Q: The target is a DUF4440 domain-containing protein from Euryarchaeota, possibly just one domain of it, and the binder is a nanobody.

Target: MTLPGTPGPLATVLLAHEKARARAWKEKNTRALDVLLAPDFVEINALGRFSKKEVLKTLLPSLTLHEFIISDPRMVVASPDAAVLIYQCIEDITLKGQRIFGTFHVAAHYAKRENKWVLLVWQITPVSC

Starting nanobody: QVQLVESGGGLVQAGGSLRLSCAASGYTFSSYTMGWYRQAPGKERELVAGITSGDGKAYYADSVKGRFTISRDNAKNTVYLQMNSLKPEDTAVYYCAANDYLRGFISYWGQGTQVTVSS

Co-folded model of the target and the binder:
Amino acid sequence: MTLPGTPGPLATVLLAHEKARARAWKEKNTRALDVLLAPDFVEINALGRFSKKEVLKTLLPSLTLHEFIISDPRMVVASPDAAVLIYQCIEDITLKGQRIFGTFHVAAHYAKRENKWVLLVWQITPVSC
Amino acid sequence: QVQLVESGGGLVQAGGSLRLSCAASGYTFSSYTMGWYRQAPGKERELVAGITSGDGKAYYADSVKGRFTISRDNAKNTVYLQMNSLKPEDTAVYYCAANDYLRGFISYWGQGTQVTVSS
Repeated sequence: MTLPGTPGPLATVLLAHEKARARAWKEKNTRALDVLLAPDFVEINALGRFSKKEVLKTLLPSLTLHEFIISDPRMVVASPDAAVLIYQCIEDITLKGQRIFGTFHVAAHYAKRENKWVLLVWQITPVSC
Repeated sequence: QVQLVESGGGLVQAGGSLRLSCAASGYTFSSYTMGWYRQAPGKERELVAGITSGDGKAYYADSVKGRFTISRDNAKNTVYLQMNSLKPEDTAVYYCAANDYLRGFISYWGQGTQVTVSS
């Protein structure tokens, strides 16, 4: 019997990957982020659509992540090698000299490649009223 | 054009409690994600807790989880921070913040209220 609110083993692994991704952003650790992202990674956010190269070379240097607080994680399993982690978060950033925070929904699309889970698509959508 | 005014700070013994209030004025309080930040001497301002505009979902920094509770009262245009089991390391100026995503990610800040926790 699965207890309510307890994530399964894969959800726990992917949530740890999401926390590691956020830590890499906070520390501006390009190498750690590079390892987590698939070569064909895409990020979709309010500023647009960004390739892995654009994230590492343009977005990461221009944006400071101060805090990323995850809640209410849920997982959708597509196959033994593909899953989407869905969660809510508060993101606290500095962008172009402005300190901004907001509430968002995230879909983090993971695939298992060469026996390693890597992030394929990371999509973040602002919560509007 | 949003104004945020904090109150409820003060001196308290370790293990004690305080309740901070942040009264908002100006337009549309209910559309803002509200947050509490703190800044200790010599440190950068850090997010302590946040609360969404819609479903009222609360978020907490790890350092305060289980001890602090954020809430909002949209009828009174007020956000609260209940601070229990206070520690000397909670000593800081506490700031209320609001973010209006719809107006280009503009954040508004209060002037702050001092919280001092003596050992």

How does this design sit on the target?

A: The model cannot place it with confidence. All structures and outcomes here are computed predictions, with no binding measurements behind them. Residues are numbered sequentially along each chain, not by an antibody scheme. Each variant is made from and compared with the template, the best design so far.

Q: What does Y59W, in the binder's CDR2, do?

A: Predicted affinity falls, so the starting design remains the template. Tryptophan offers a larger aromatic surface than tyrosine, but neither design has a reliable pose, so contacts cannot explain the difference.

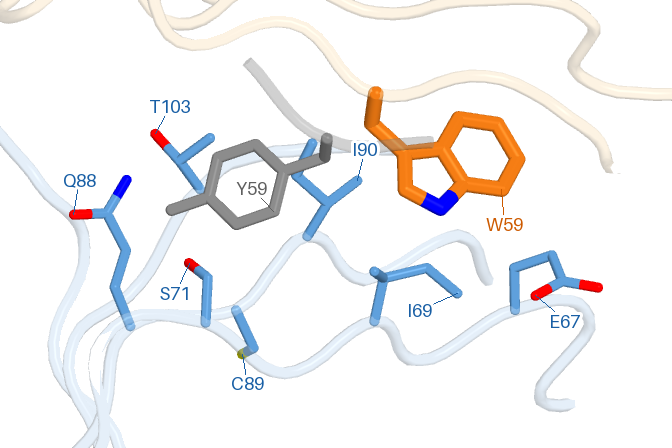
Y59W, with the old side chain gray, the new one orange and target residues, including I69, S71 and I90, blue. Here and below, any dashes link polar atoms that lie close in one sampled model; a bond that most other predictions lack is treated as absent in the text.

Q: What about T33G in CDR1, Y59T in CDR2 and F105K in CDR3?

A: This variant scores below the template and is dropped. It removes a small polar side chain and two aromatic rings while adding a positive charge. The binder's placement stays uncertain, and no single substitution can be blamed.

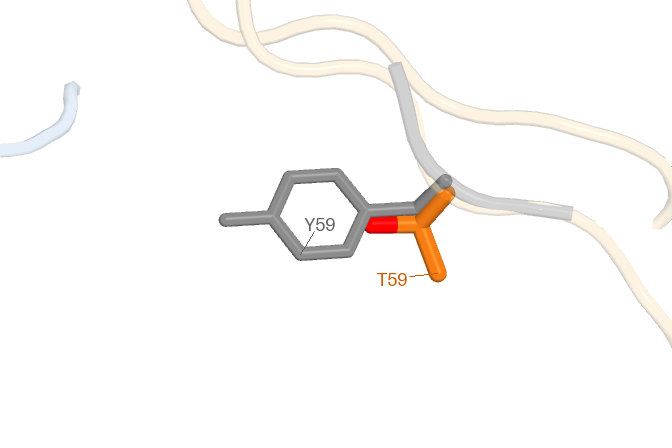
Y59T, with the old binder laid onto the new pose and no target residue near enough to draw.

Q: And Y101S, in CDR3?

A: Predicted binding is stronger, and this becomes the template. A defined pose emerges, with the binder's S101 hydrogen-bonding to the backbone of target V127. Serine may bring its hydroxyl close to this target loop where a bulky tyrosine would not fit.

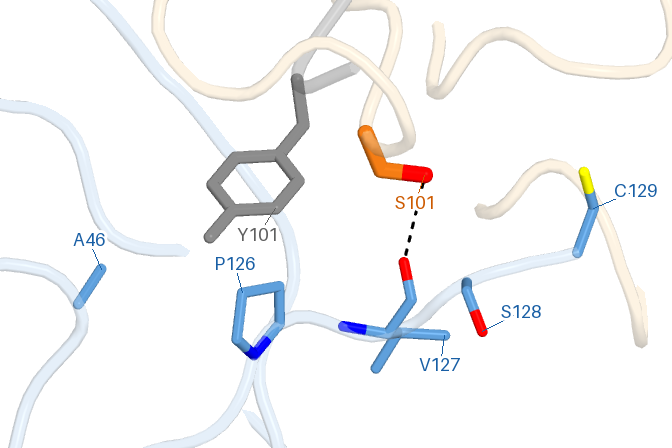
Y101S near target P126, V127 and S128.

Q: How do T33L, N99M and S107I fare together?

A: They make a poorer predicted binder and are not kept. In the template, the binder's T33 and N99 rest against target F101. T33 also hydrogen-bonds to target T103, while N99 and S107 bond to the F101 backbone. The hydrophobic replacements cannot make such side-chain bonds, which may be why the pose becomes uncertain.

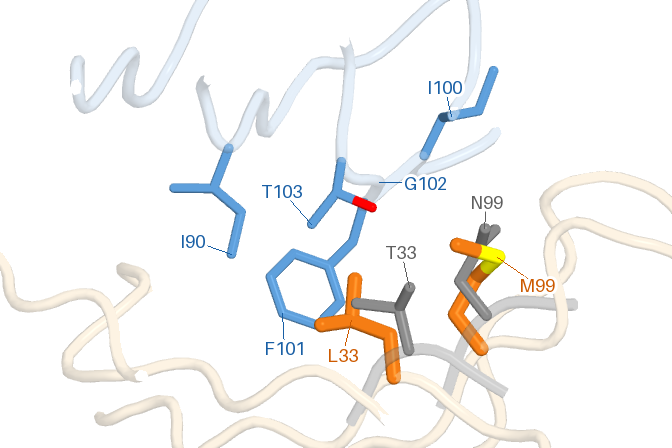
T33L and N99M beside target F101, G102 and T103.

Q: What happens with T52S, in CDR2?

A: Predicted affinity rises sharply, making this the template. Serine lies against target T103, as threonine did, and the gains appear nearby. The binder's K57 forms a salt bridge with target D72, and its Y59 hydrogen-bonds to target S71 and meets T103. Losing a methyl group plausibly lets CDR2 settle more closely onto the target's strands.

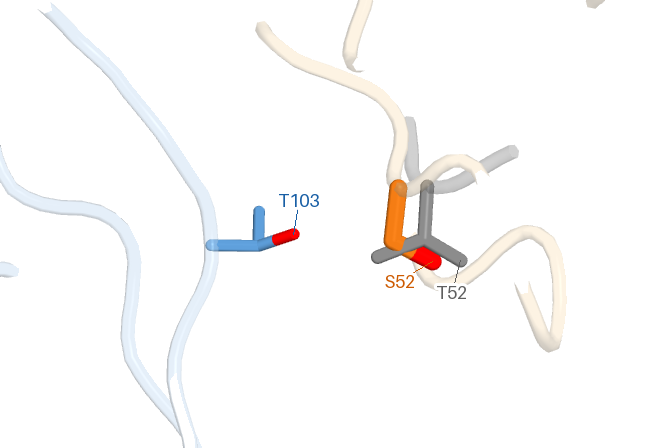
T52S next to target T103.

Q: Does I106T, in CDR3, change anything?

A: Predicted binding is essentially unchanged, and the template stays. Neither isoleucine nor threonine keeps a consistent contact with the target, which fits the indifference to polarity here.

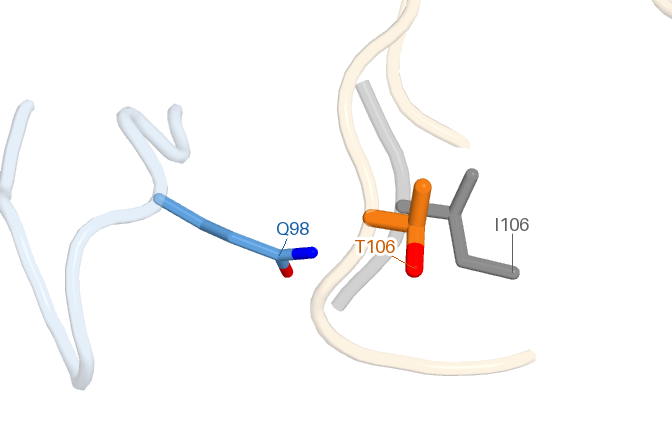
I106T with target Q88's fellow glutamine, Q98.

Q: What of D55Y, in CDR2?

A: It scores level with the template and is not adopted. The binder's D55 hydrogen-bonds to target Q88, whereas tyrosine finds no lasting partner. That bond seems to contribute little, as is common when water can replace a polar partner.

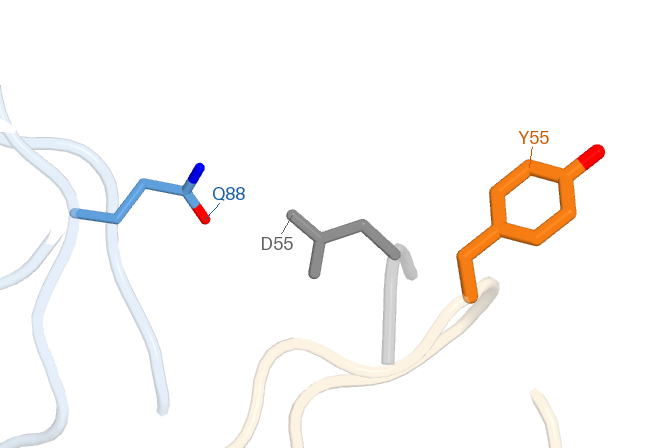
D55Y near target Q88.

Q: And G50D, also in CDR2?

A: Predicted binding is much weaker, so glycine stays. The binder's G50 just grazes target I90, and with aspartate the model can no longer settle on a pose. A likely reason is that there is little room for a side chain here, particularly a charged one facing a hydrophobic residue.

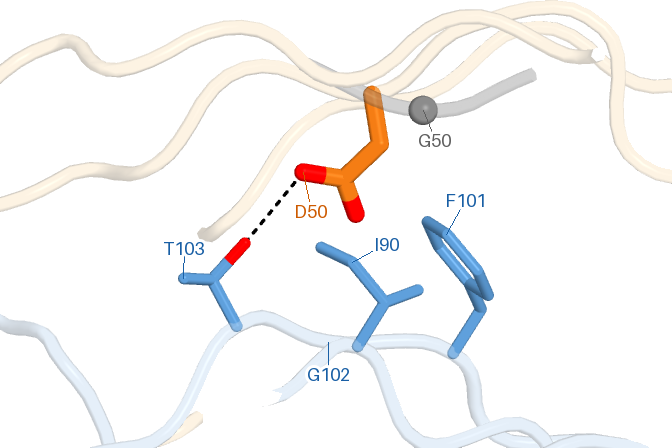
G50D with target I90, F101 and T103.

Q: What do S52T, F105Y and S107N do as a set?

A: The variant is far inferior by the score and is discarded. In the template, the binder's S52 touches target T103, F105 leans on target A46, and S107 hydrogen-bonds to the backbone of target R99. All three side chains grow, and the pose becomes unreliable. S52T undoes an earlier large gain, making it a suspect, though the other two may contribute.

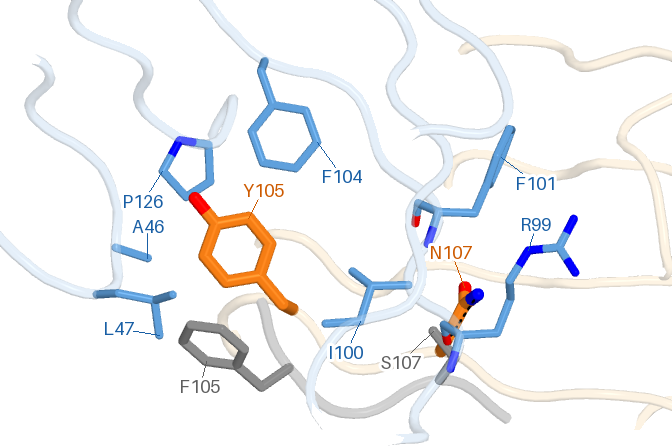
F105Y and S107N near target A46, L47, R99 and F101.

Q: How about A97M, L102R and F105Y, all in CDR3?

A: Predicted affinity falls steeply, and the template holds. The binder's M97 touches target F101, as alanine did, while R102 loses leucine's slight contact with target S128. Y105 leaves target A46 for I100 and F104, and its backbone bonds to target Q98.

Elsewhere, the binder's L47 shifts from target I90 to F101, its Y37 loses F101, and its K57 loses the salt bridge to target D72. The added bulk may displace the binder, so that new contacts come at the expense of more useful ones.

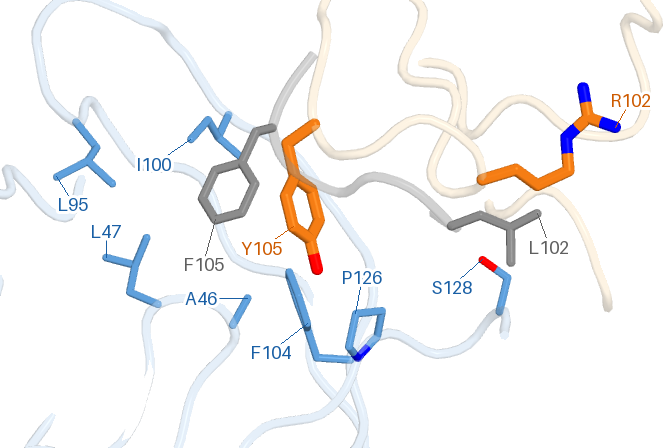
F105Y and L102R with target A46, I100, F104 and S128.

Q: What does S107T do in CDR3?

A: It is a better predicted binder and takes over as the template. Threonine keeps serine's hydrogen bond to the backbone of target R99 and adds contact with target F101. The extra methyl group probably supplies hydrophobic packing while the hydroxyl continues its job.

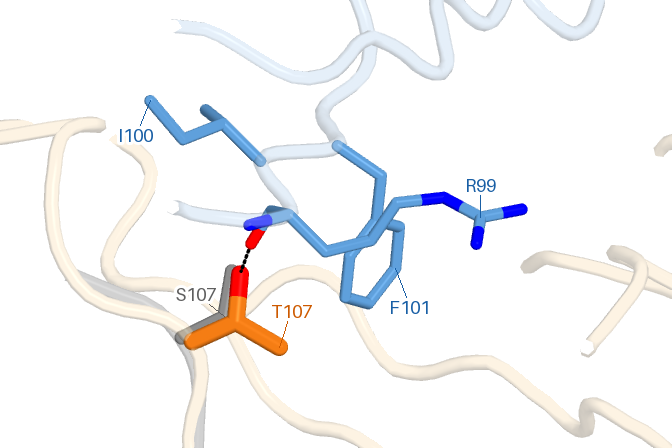
S107T beside target R99, I100 and F101.

Q: And S31R in CDR1 with N99G and S101N in CDR3?

A: This one scores below the template and is set aside. The binder's R31 only brushes target C129, as serine did. G99 gives up most of asparagine's contact with target F101, and N101 trades the bond to target V127's backbone for contact with P126. The binder's T107 also loses F101. Its T33 gains packing and hydrogen bonds with target T103, but apparently not enough to compensate.

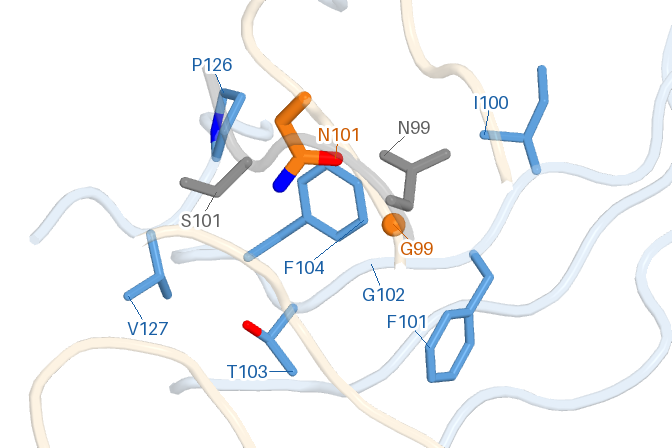
S101N and N99G near target F101, P126 and V127.

Q: What follows from G35L, G50R and N99R, one in each CDR?

A: Predicted binding is far weaker, and none is kept. In the template, the binder's G35 and G50 lightly touch target F101 and I90, respectively, and N99 sits against F101. The variant has no dependable pose. Large side chains probably crowd this close-fitting patch, though their separate effects are unknown.

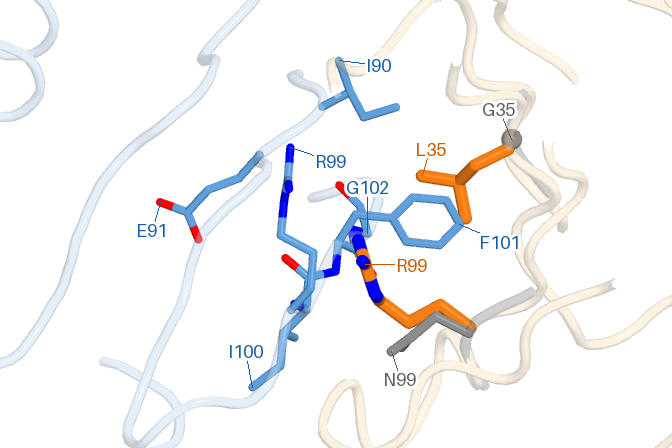
N99R and G35L, with the variant laid onto the earlier design's pose, near target I90, R99 and F101.

Q: What about N99D alone?

A: It is a much poorer predicted binder, so asparagine stays. Aspartate still lies against target F101 and even gains a hydrogen bond to its backbone. However, the binder's T33 loses contact with target G102, and its Y59 loses the bond to target S71. The local contacts do not explain so large a drop. The cost of partly burying a negative charge beside an aromatic ring is one possibility.

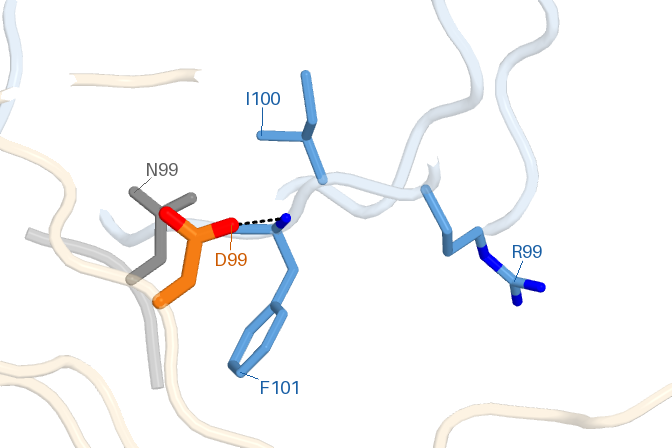
N99D with target R99, I100 and F101.

Q: How does F105N, in CDR3, compare?

A: Predicted affinity holds about steady, and the template is unchanged. The binder's F105 rests on target A46 and L47, whereas asparagine merely skims target I100. The ring's contact with that target loop therefore looks dispensable.

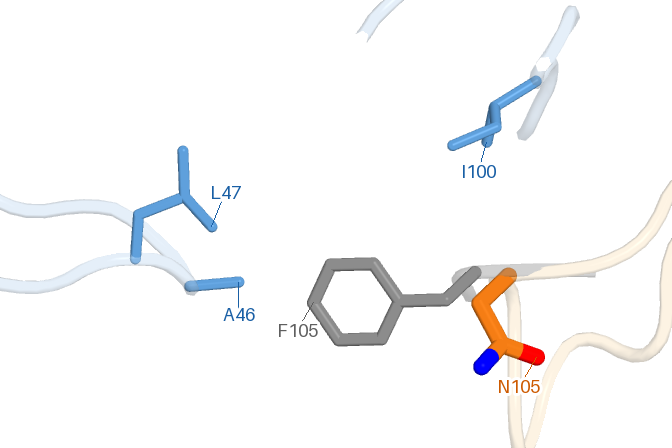
F105N near target A46, L47 and I100.

Q: What comes of G35A, G50I and Y59A?

A: The variant scores far below the template and is rejected, with its placement now uncertain. Both binder glycines gain side chains where they approach target F101 and I90. Alanine also removes the binder's Y59 ring, which spans target I69, S71, C89, I90 and T103, and its hydroxyl, which bonds to S71. Crowding, lost packing or both could be responsible.

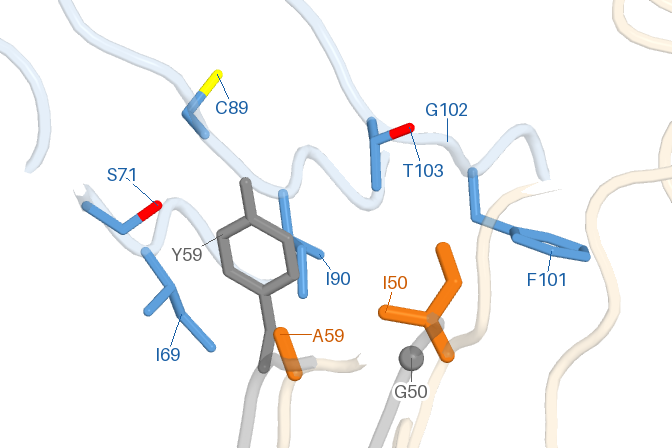
Y59A and G50I with target I69, S71, I90 and F101.

Q: And S53P in CDR2 with G104M and I106T in CDR3?

A: The variant is superior by the score and becomes the template. The binder's S53 only grazes target V127 and C129, whereas proline nestles against V127. M104 loses glycine's faint contact with target I100, and position 106 still has no regular partner. The binder's T33 gains packing on target T103 and hydrogen bonds to its side chain and backbone.

Proline's rigid, nonpolar ring plausibly suits the valine, and I106T alone was neutral earlier. Still, neither S53P nor G104M is tested separately, so the gain belongs to the set.

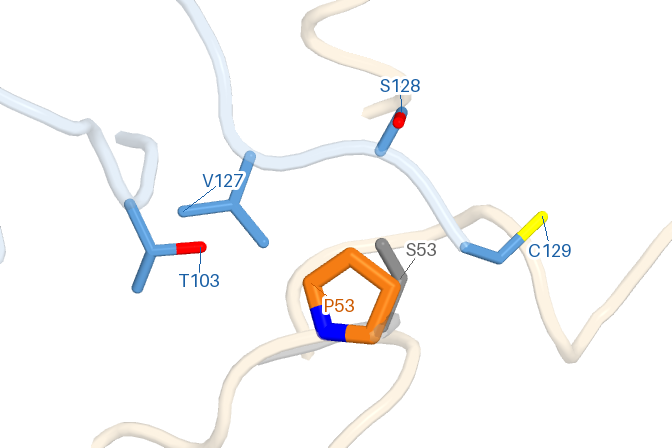
S53P near target T103, V127 and C129.

Q: Which design is best overall?

A: That last variant, which carries T52S, S53P, Y101S, G104M, I106T and S107T. It scores far above the starting design and has a confidently predicted interface.

Final nanobody: QVQLVESGGGLVQAGGSLRLSCAASGYTFSSYTMGWYRQAPGKERELVAGISPGDGKAYYADSVKGRFTISRDNAKNTVYLQMNSLKPEDTAVYYCAANDSLRMFTTYWGQGTQVTVSS

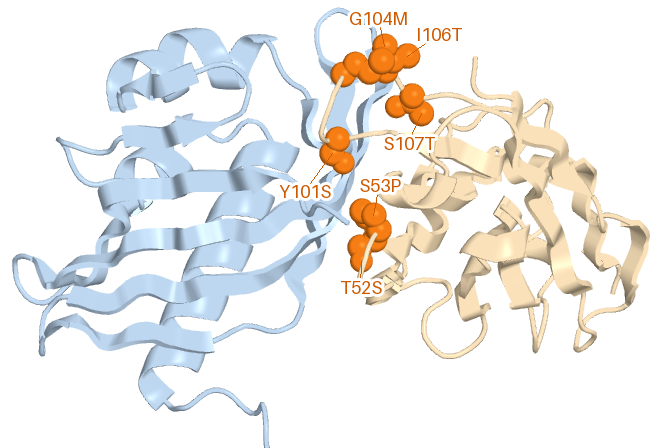
The final complex, with the target pale blue, the binder pale orange and side chains that differ from the start as orange spheres.

Q: What does this target want from a binder?

A: The predictions favor a close fit against its strands, especially around target F101 and I90. The binder surrounds F101 with T33, Y37, A97, N99 and T107. Small or medium, uncharged polar side chains suit 33, 99 and 107, where they both pack and hydrogen-bond to the target's backbone.

In CDR2, the predictions favor serine at 52 against target T103, and tyrosine at 59 across target I69, S71 and I90. Proline fits at 53 beside target V127, and K57 pairs with target D72. In CDR3, serine is preferred to tyrosine at 101.

The binder's framework contributes too, though no variant tests it. Y37 hydrogen-bonds to target D92, L47 covers target E67, I90 and D92, and both W109 and the backbone of R45 engage target R99.

The predictions argue against aspartate at binder positions 50 and 99 and threonine at 52. Keeping glycine at 35 and 50 looks safest, although the evidence for 35 comes only from combined substitutions. Positions 55, 105 and 106 each tolerate a replacement, so the modelled interface seems to depend less on them than on the snug fit along the strands.